A phenylalanine in a short helix, directly after an aspartate, stands out in an otherwise largely polar site on this thioredoxin domain-containing protein from Propionibacteriales. Around it lie acidic side chains and glycine-bearing loops with accessible backbone. The binder is a nanobody.

Target sequence: MTRLVAGLAAAALLLSACSTAEDEGAGGTAGFVGGDGSVTIIAPEERSEAPALEGETLDGETLSTADFAGQPLIINVWGSWCAPCRAEAPELVKSSEELEGTANFLGINTRDTVAAALAFERSFGIGYPSLHDPDGVLLLEFAQLPPKAIPSTVVIDAEGRVAARVLGEVSASTLKGIVEDVNAS

Starting nanobody: QVQLVESGGGLVQAGGSLRLSCTASGRTSSLQGMAWFRQAPGKERDRVSAINLKTGRTWYHDSVKGRFTISRDNAKNTVYLQMNSLKPEDTAVYYCAASKNAGMKYYENYKYWGQGTQVTVSS

Backbone model:
């Protein structure tokens, strides 16, 4: 009898361990839906104010994300060392051309050198600015993004609130749909 | 539909100064950035200086930093480029450009252009 009870307790603990490995979804930010490659669109009443990220661009210009208020801002986190960022770059360039006057684009170049980042931009024809974040410190201030989710894209609405998040590669058609939805609200 | 008109170019001796003006007209409320580009013979148009029309933040190419100053008069829809300590290497056609987006780096990213004004710096 004692050995059967121990066997059942061990099996229950293993099943409980599997069950408890499924974390509470409450560890993330509001509106985050788990899973890589997900698109999260935040309802206007659920949006929170984005932090103002300020820094130096790859060209040595000082600017802040707050400087883009009054129009949606698409923030893309990237590095030249990142292979899926390379796959995504043509879609971002296409999107930035299609959304001219409708949304602004800003990159966050993380854990990268200026020389490598500029070479990447030139090879793909990226014309919008990127803040340089060589130590990953600037990215950590942006709490709506997981630190390892590169590439990632966040859409800030015209009022400066986080309106959408894309983890992984993004297409021009997805960004167009997000910006249209954000501008309609 | 935005129109840009430059003025203030000319011939000047090395060490001299010029002030360029660019006046925007039409649907200017949508503009977020203006820039000066220059093109020397056989070269690409390169961004010389830029200004964010919303914040007044400025940028300068290293080759002109400390010598050129960009400024704006929003009431007149005009930006200026004060060019001091001019060198023969500054000889180029200078173009005013504008964008509905802030911070654009390359000439392909600007949709609105002036006709250009010649600056010639004699040695």
């Amino acid at each position: 009898m004692t050995r059967l009870v121990a066997g059942l307790a061990a099996a229950a603990l293993l099943l409980s361990a599997c069950s408890t490995a499924e974390d509470e979804g409450a560890g993330g930010t509001a509106g985050f839906v788990g899973g890589d490659g997900s698109v999260t669109i935040i309802a206007p009443e659920e949006r929170s104010e984005a932090p103002a990220l300020e820094g130096e661009t790859l060209d040595g210009e000082t600017l802040s994300t707050a400087d883009f208020a009054g129009q949606p801002l698409i923030i893309n986190v990237w590095g030249s060392w990142c292979a899926p960022c390379r796959a995504e770059a043509p879609e971002l360039v296409k999107s930035s051309e299609e959304l001219e006057g409708t949304a602004n684009f800003l990159g966050i170049n993380t854990r990268d050198t200026v020389a490598a980042a500029l070479a990447f931009e030139r090879s793909f024809g990226i014309g919008y600015p990127s803040l340089h974040d060589p130590d990953g410190v600037l990215l950590l201030e942006f709490a709506q993004l997981p630190p390892k989710a590169i590439p990632s894209t966040v859409v800030i609405d015209a009022e400066g609130r986080v309106a959408a998040r894309v983890l992984g590669e993004v297409s021009a058609s997805t960004l167009k749909g997000i910006v249209e939805d954000v501008n309609a609200s | 539909q935005v129109q840009l008109v430059e003025s203030g170019g000319g011939l000047v001796q090395a060490g001299g100064s010029l002030r360029l003006s660019c006046t925007a007209s039409g649907r200017t409320s949508s503009l977020q950035g203006m820039a000066w580009f220059r093109q020397a013979p056989g070269k690409e148009r390169d961004r010389v200086s830029a200004i964010n029309l919303k914040t007044g933040r400025t940028w300068y190419h290293d080759s002109v930093k400390g010598r050129f100053t960009i400024s704006r008069d929003n009431a007149k829809n005009t930006v200026y480029l004060q060019m001091n300590s001019l060198k023969p290497e500054d000889t180029a056609v200078y173009y005013c450009a504008a964008s509905k987006n802030a911070g654009m780096k390359y000439y392909e990213n600007y949709k609105y252009w002036g006709q250009g004004t010649q600056v010639t710096v004699s040695s």

All structures and outcomes here are computed, with no binding measurements behind them. Residues are numbered sequentially along each chain, not by an antibody scheme.

At the start, the nanobody's CDR1 reaches target Gln71 and Asn104, while CDR2 covers target Glu61 and Asp67. CDR3 runs from the target's Glu100 loop past Phe68 to the Gly127 loop. Each trial mutates the nanobody and is compared with the baseline, the best design so far.

## Trial 1: Y106M+Y107E

In CDR3, Tyr106 rests against target Gly127, while Tyr107 has no lasting contact. Replacing both is computed to be favorable, and the pair enters the baseline. Met106 reaches target Gly125 as well as Gly127, perhaps because a flexible chain can follow the loop. Glu107 stays clear of the target, and this trial cannot divide the credit.

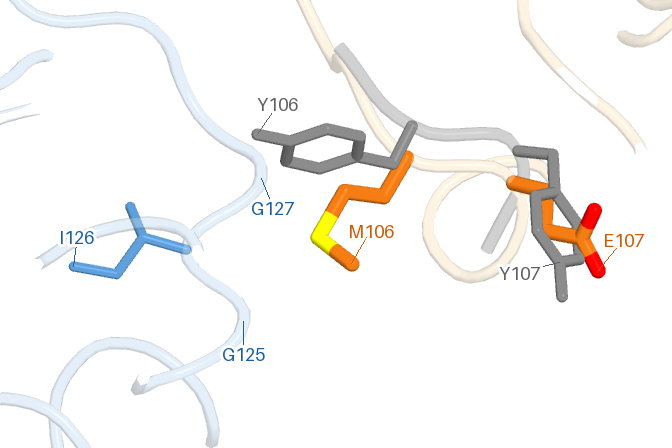
Y106M+Y107E beside target Gly125, Ile126 and Gly127, with old side chains gray, new ones orange and target residues blue. Dashes in these pictures mark polar contacts in a single prediction; the discussion ignores those that don't recur across predictions.

## Trial 2: N109Q+K111N

Late in CDR3, Asn109 grazes target Gly127 and Lys111 lies against target Glu100. The double mutation is computed to be strongly unfavorable and is dropped. No reliable pose emerges. Removing a positive charge beside a glutamate could be costly, but so could lengthening residue 109.

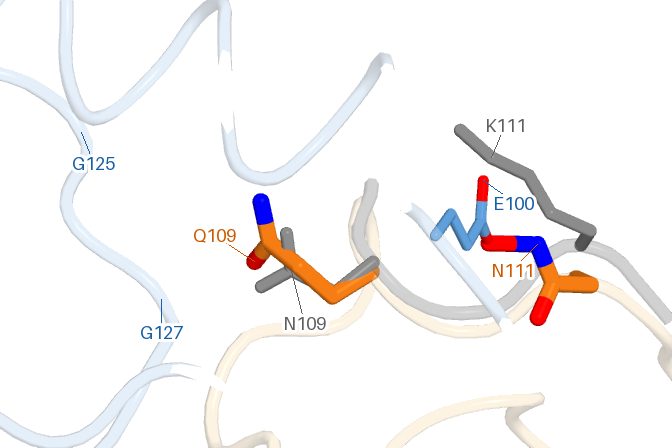
N109Q+K111N near target Glu100, Gly125 and Gly127.

## Trial 3: T55V+G103S

Thr55 in CDR2 sits against target Asp67, and Gly103 in CDR3 brushes target Gly127 and Pro129. Together the mutations are computed to be highly unfavorable, leaving the baseline unchanged. The nanobody cannot be placed with confidence. Valine removes a hydroxyl next to a carboxylate, while serine may crowd or stiffen CDR3; either could be responsible.

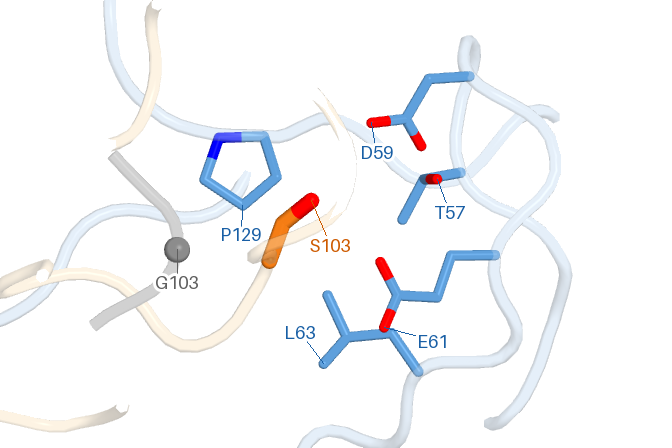
G103S with target Asp59, Glu61, Leu63 and Pro129.

## Trial 4: M106Y

Met106, which spans target Gly125 and Gly127, returns to tyrosine while the nanobody keeps Glu107. The reversal is computed to be unfavorable, so methionine stays. Tyr106 touches only Gly127. This isolates a benefit of methionine, probably its better fit along the glycine loop.

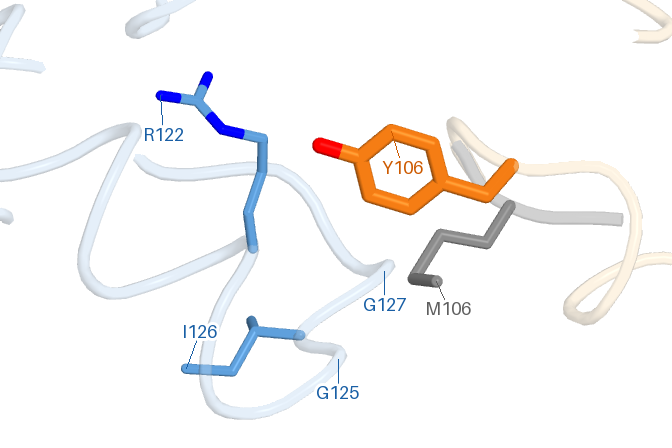
M106Y beside target Arg122, Gly125, Ile126 and Gly127.

## Trial 5: Q32N+N109D

Gln32 in CDR1 hydrogen-bonds to target Gln71 and Asn104, whereas CDR3's Asn109 only skims target Gly127. This pair is computed to be very unfavorable and is set aside. The pose is too uncertain to read. The shorter Asn32 may fall short of its partners, or Asp109 may be unwelcome near an acidic surface.

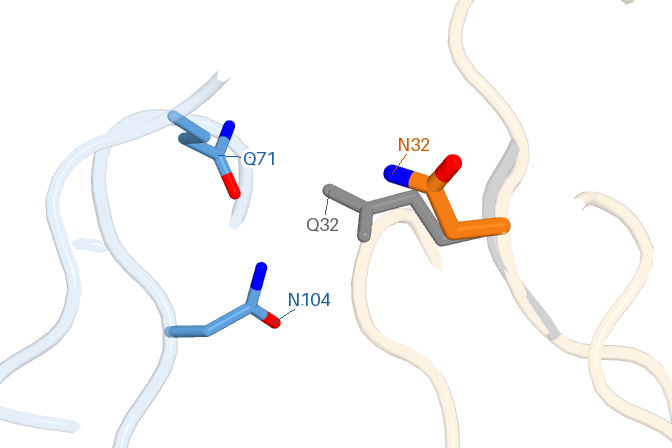
Q32N, with the variant laid onto the earlier pose, near target Gln71 and Asn104.

## Trial 6: G33D

Gly33 in CDR1 makes no steady contact with the target. Aspartate here is computed to be favorable and is carried forward. Asp33 makes no steady contact either, so the interface does not explain the gain. An effect on the nanobody's own loop shape is possible.

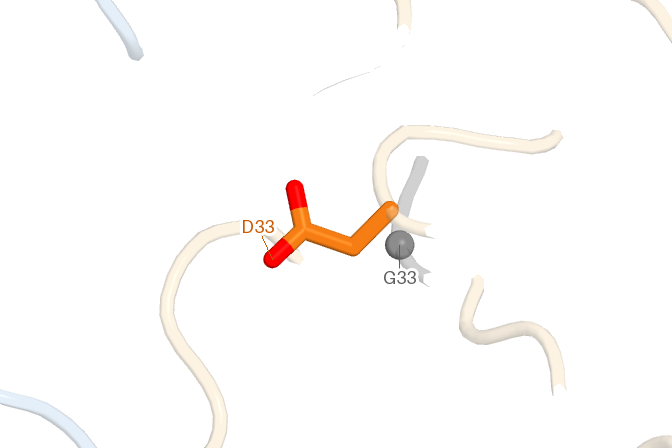
G33D, with no target residue close enough to be drawn.

## Trial 7: K100L+M104R

In CDR3, Lys100 lies along target Glu100 and Gly101 and hydrogen-bonds to that glutamate through the backbone. Met104 rests on target Gly127 and Tyr128. The combination is computed to be strongly unfavorable and is not kept.

Leu100 still touches target Glu100. Arg104 forms salt bridges with target Asp59 and Glu121 and bonds to the backbone from Ile126 to Tyr128. However, the pose shifts, and although other salt bridges appear, nanobody Gln32, Lys54 and Arg57 lose contacts with target Gln71, Ala69 and Leu63, respectively. Attractive local bonds may come at the expense of the overall fit.

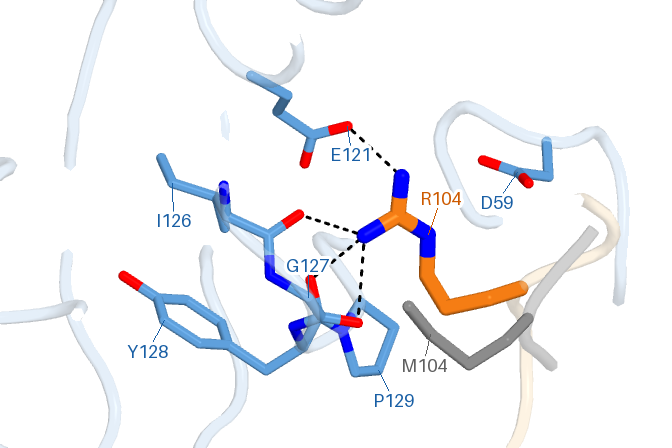
M104R, with the old binder laid onto the new pose, among target Asp59, Glu121 and Ile126 to Pro129.

## Trial 8: R57T

Arg57 in CDR2 leans on target Leu63 and Asp67 and forms a salt bridge with the latter. Threonine is computed to be favorable and joins the baseline. Thr57 sits against Asp67 and hydrogen-bonds to it. Elsewhere, nanobody Lys105 gains contact with target Pro129, while Lys54 loses its bond to target Ala69. A compact hydroxyl side chain may suit this aspartate better than a long, mobile cation.

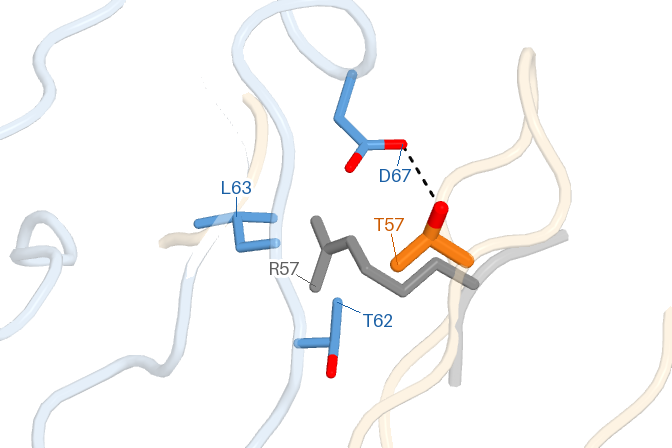
R57T beside target Thr62, Leu63 and Asp67.

## Trial 9: K100L+A102V

Nanobody Lys100 now lies against target Gly101. Ala102, also in CDR3, touches target Phe68 and bonds through its backbone to target Asn104. Changing both is computed to be favorable, giving a new baseline.

Leu100 covers target Glu100 and Gly101. Val102 keeps alanine's interactions and also presses against Asn104. Added nonpolar contact seems to outweigh the loss of nanobody Gln32's hydrogen bonds and of nanobody Asn101's contact with target Glu100. Neither mutation is isolated, but leucine's presence here points toward Arg104 as the trouble in trial 7.

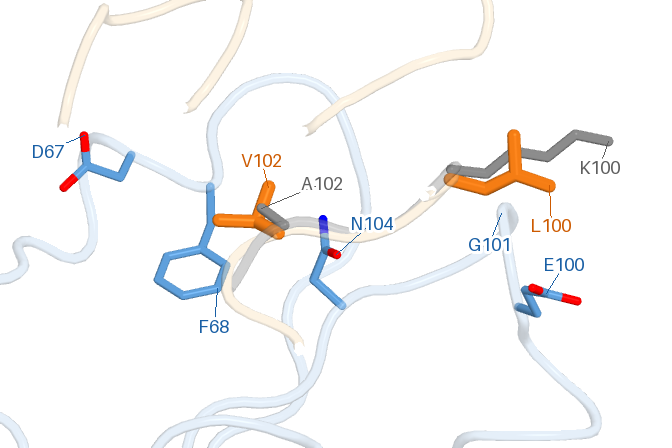
K100L+A102V with target Phe68, Glu100, Gly101 and Asn104.

## Trial 10: T55V+N101G

CDR2's Thr55 now hydrogen-bonds to target Asp67. CDR3's Asn101 bonds to target Asn104 and to the backbone of target Gly101 and Ala103. The result is computed to be highly unfavorable, and the baseline stands.

Val55 hardly reaches Asp67, and the new glycine only grazes Asn104. Nanobody Asn52 and Thr57 also let go of Asp67, though Lys105 gains a salt bridge with target Asp59. Stripping polar groups from two patches at once probably explains the loss.

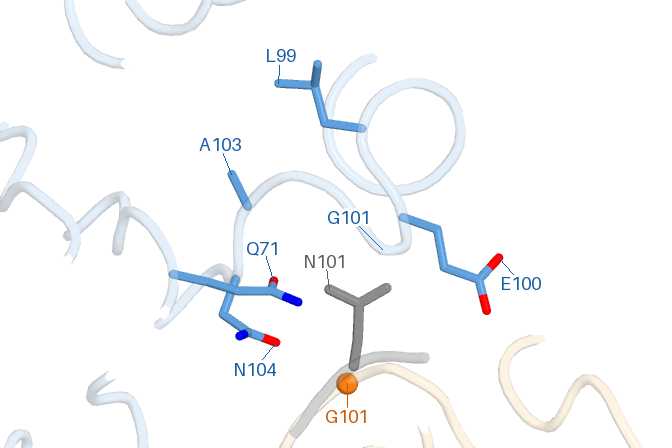
N101G near target Glu100, Gly101, Ala103 and Asn104.

## Trial 11: N52D+W59Y

In CDR2, Asn52 hydrogen-bonds to the backbone of target Asp67. Trp59 bonds to target Asp59 and lies across it and Glu61. These mutations are computed to be very unfavorable and are discarded. No dependable pose is found. Aspartate would replace a hydrogen-bond donor with a negative charge near Asp67, and tyrosine may not reproduce the indole's reach.

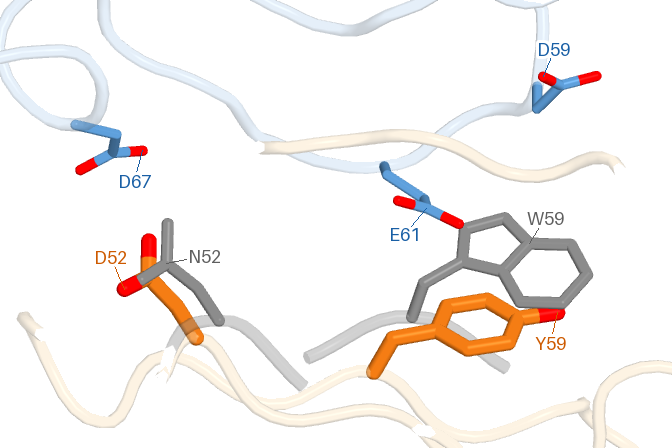
N52D+W59Y with target Asp59, Glu61 and Asp67.

## Trial 12: L100E+E108S

Within CDR3, Leu100 covers target Glu100 and Gly101, while Glu108 has no persistent contact. The pair is computed to be strongly unfavorable, so neither is retained. The new glutamate only skims target Gln71, Glu100 and Gly101, and Ser108 stays out of contact. Nanobody Asn101 and Lys111 move against target Glu100. Repulsion between the glutamates is plausible, though serine's share is unknown.

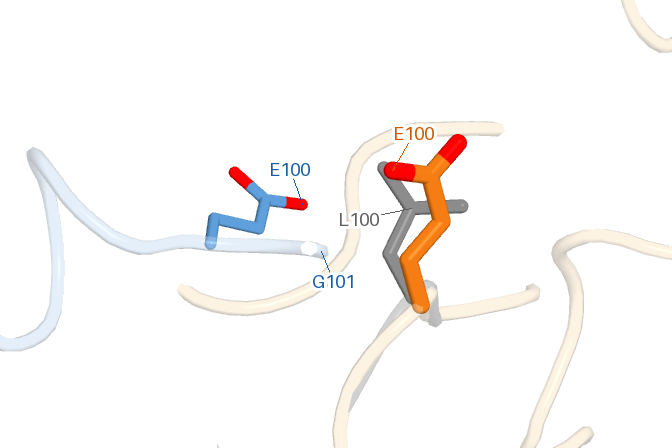
L100E beside target Glu100 and Gly101.

## Trial 13: K105R

Lys105 in CDR3 forms a salt bridge with target Glu121, rests on Gly127, pairs backbone to backbone with it, and bonds to the Tyr128 backbone. Arginine is computed to be roughly neutral, and lysine stays. Arg105 preserves the salt bridge and backbone pairing while bonding to the target backbone from Ile126 to Tyr128. Either long cation appears to serve.

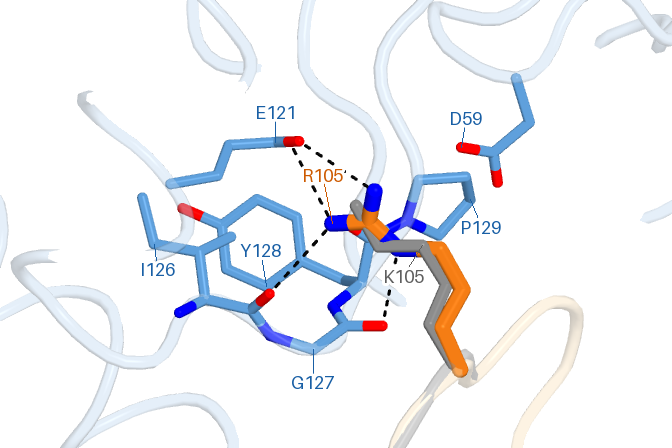
K105R among target Asp59, Glu121 and Ile126 to Pro129.

## Trial 14: T57I

Thr57 in CDR2 touches and hydrogen-bonds to target Asp67. Isoleucine is computed to be unfavorable and is not adopted. Ile57 only brushes target Glu61, Thr62 and Asp67. Nanobody Trp59 gains a bond to the target Asp59 backbone, but Asn52 and Thr55 lose their bonds to Asp67, and framework Lys65 loses its salt bridge with Glu61. The threonine hydroxyl likely helps seat the whole loop.

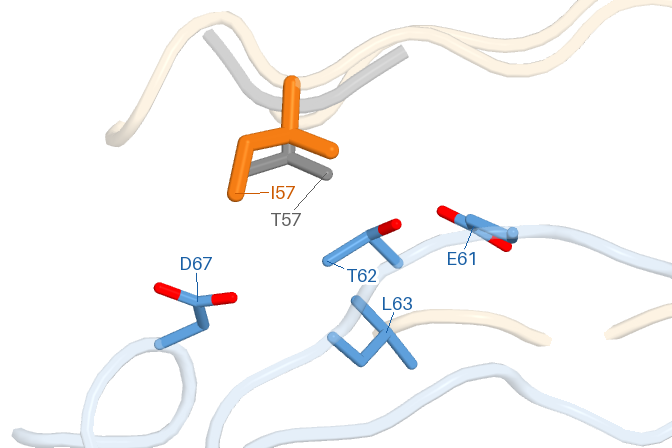
T57I near target Glu61, Thr62, Leu63 and Asp67.

## Trial 15: T57N+M106K

Nanobody Thr57 holds target Asp67, and Met106 lies along target Gly125 and Gly127. Mutating both is computed to be highly unfavorable, and the baseline remains.

Asn57 keeps a hydrogen bond to Asp67 without the close packing, and Lys106 touches only Gly127. Nanobody Thr55 loses its bond to Asp67, Lys65 parts from target Glu61, and Lys105 trades packing on Gly127 for a salt bridge to target Asp59. Both patches seem to fit more loosely.

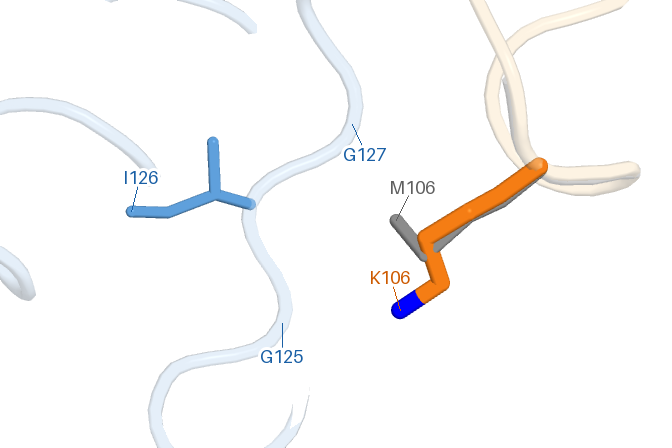
M106K beside target Gly125, Ile126 and Gly127.

## Trial 16: L100I

CDR3's Leu100, resting on target Glu100 and Gly101, becomes its isomer. The swap is computed to be unfavorable, so leucine is kept. Ile100 touches the same residues, leaving the difference unexplained by contacts. Branching closer to the backbone may suit the loop less well.

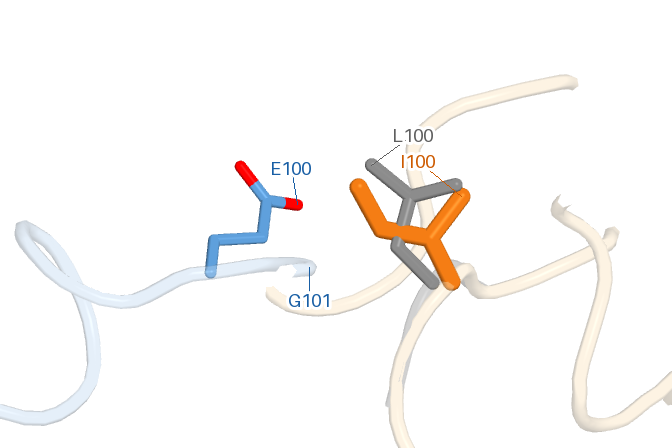
L100I against target Glu100 and Gly101.

## Trial 17: T55Y+M104R

Thr55 in CDR2 bonds to target Asp67, and Met104 in CDR3 lies on target Gly127 and Tyr128. This combination is computed to be strongly unfavorable and is dropped. No trustworthy pose results. Tyrosine may be too bulky beside Asp67, and arginine recalls trial 7, but their effects cannot be separated.

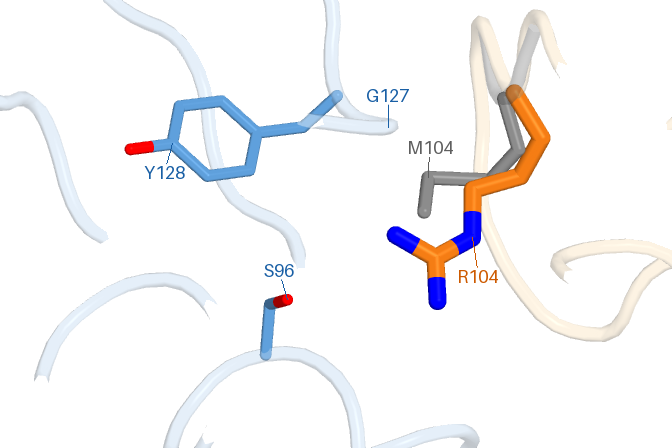
M104R near target Ser96, Gly127 and Tyr128.

## What this target wants

The best design is the baseline from trial 9, carrying G33D+R57T+K100L+A102V+Y106M+Y107E. It is computed to be far more favorable than the start, with a confidently predicted interface.

Final nanobody: QVQLVESGGGLVQAGGSLRLSCTASGRTSSLQDMAWFRQAPGKERDRVSAINLKTGTTWYHDSVKGRFTISRDNAKNTVYLQMNSLKPEDTAVYYCAASLNVGMKMEENYKYWGQGTQVTVSS

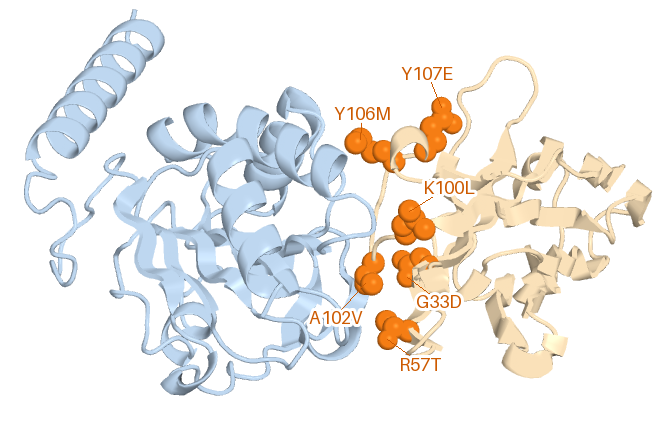
The final complex, with the target pale blue, the binder pale orange and side chains that differ from the start as orange spheres.

Around target Asp67, the predictions favor compact, neutral hydrogen-bond donors: nanobody Asn52, Thr55 and Thr57, with the best evidence at 57. Nearby, nanobody Trp59 covers target Asp59 and Glu61, and Lys65 pairs with Glu61.

In CDR3, they favor Leu100 against the target's Glu100 loop, Asn101 bonding to that loop's backbone, and Val102 against target Phe68 and Asn104. Flexible, nonpolar Met104 and Met106 line the target's Gly127 loop, and lysine or arginine at 105 reaches target Glu121. Nanobody Asp33 helps for reasons the contacts do not reveal, while Glu107 has no separately shown benefit.

The predictions argue against isoleucine at nanobody positions 57 and 100 and tyrosine at 106. Evidence from paired mutations also cautions against arginine at 104, lysine at 106, acids at 52 or 100, and removing the polar groups at 55 and 101. Although the site is acidic, the modelled interface favors close fit and well-placed hydrogen bonds over extra positive charge.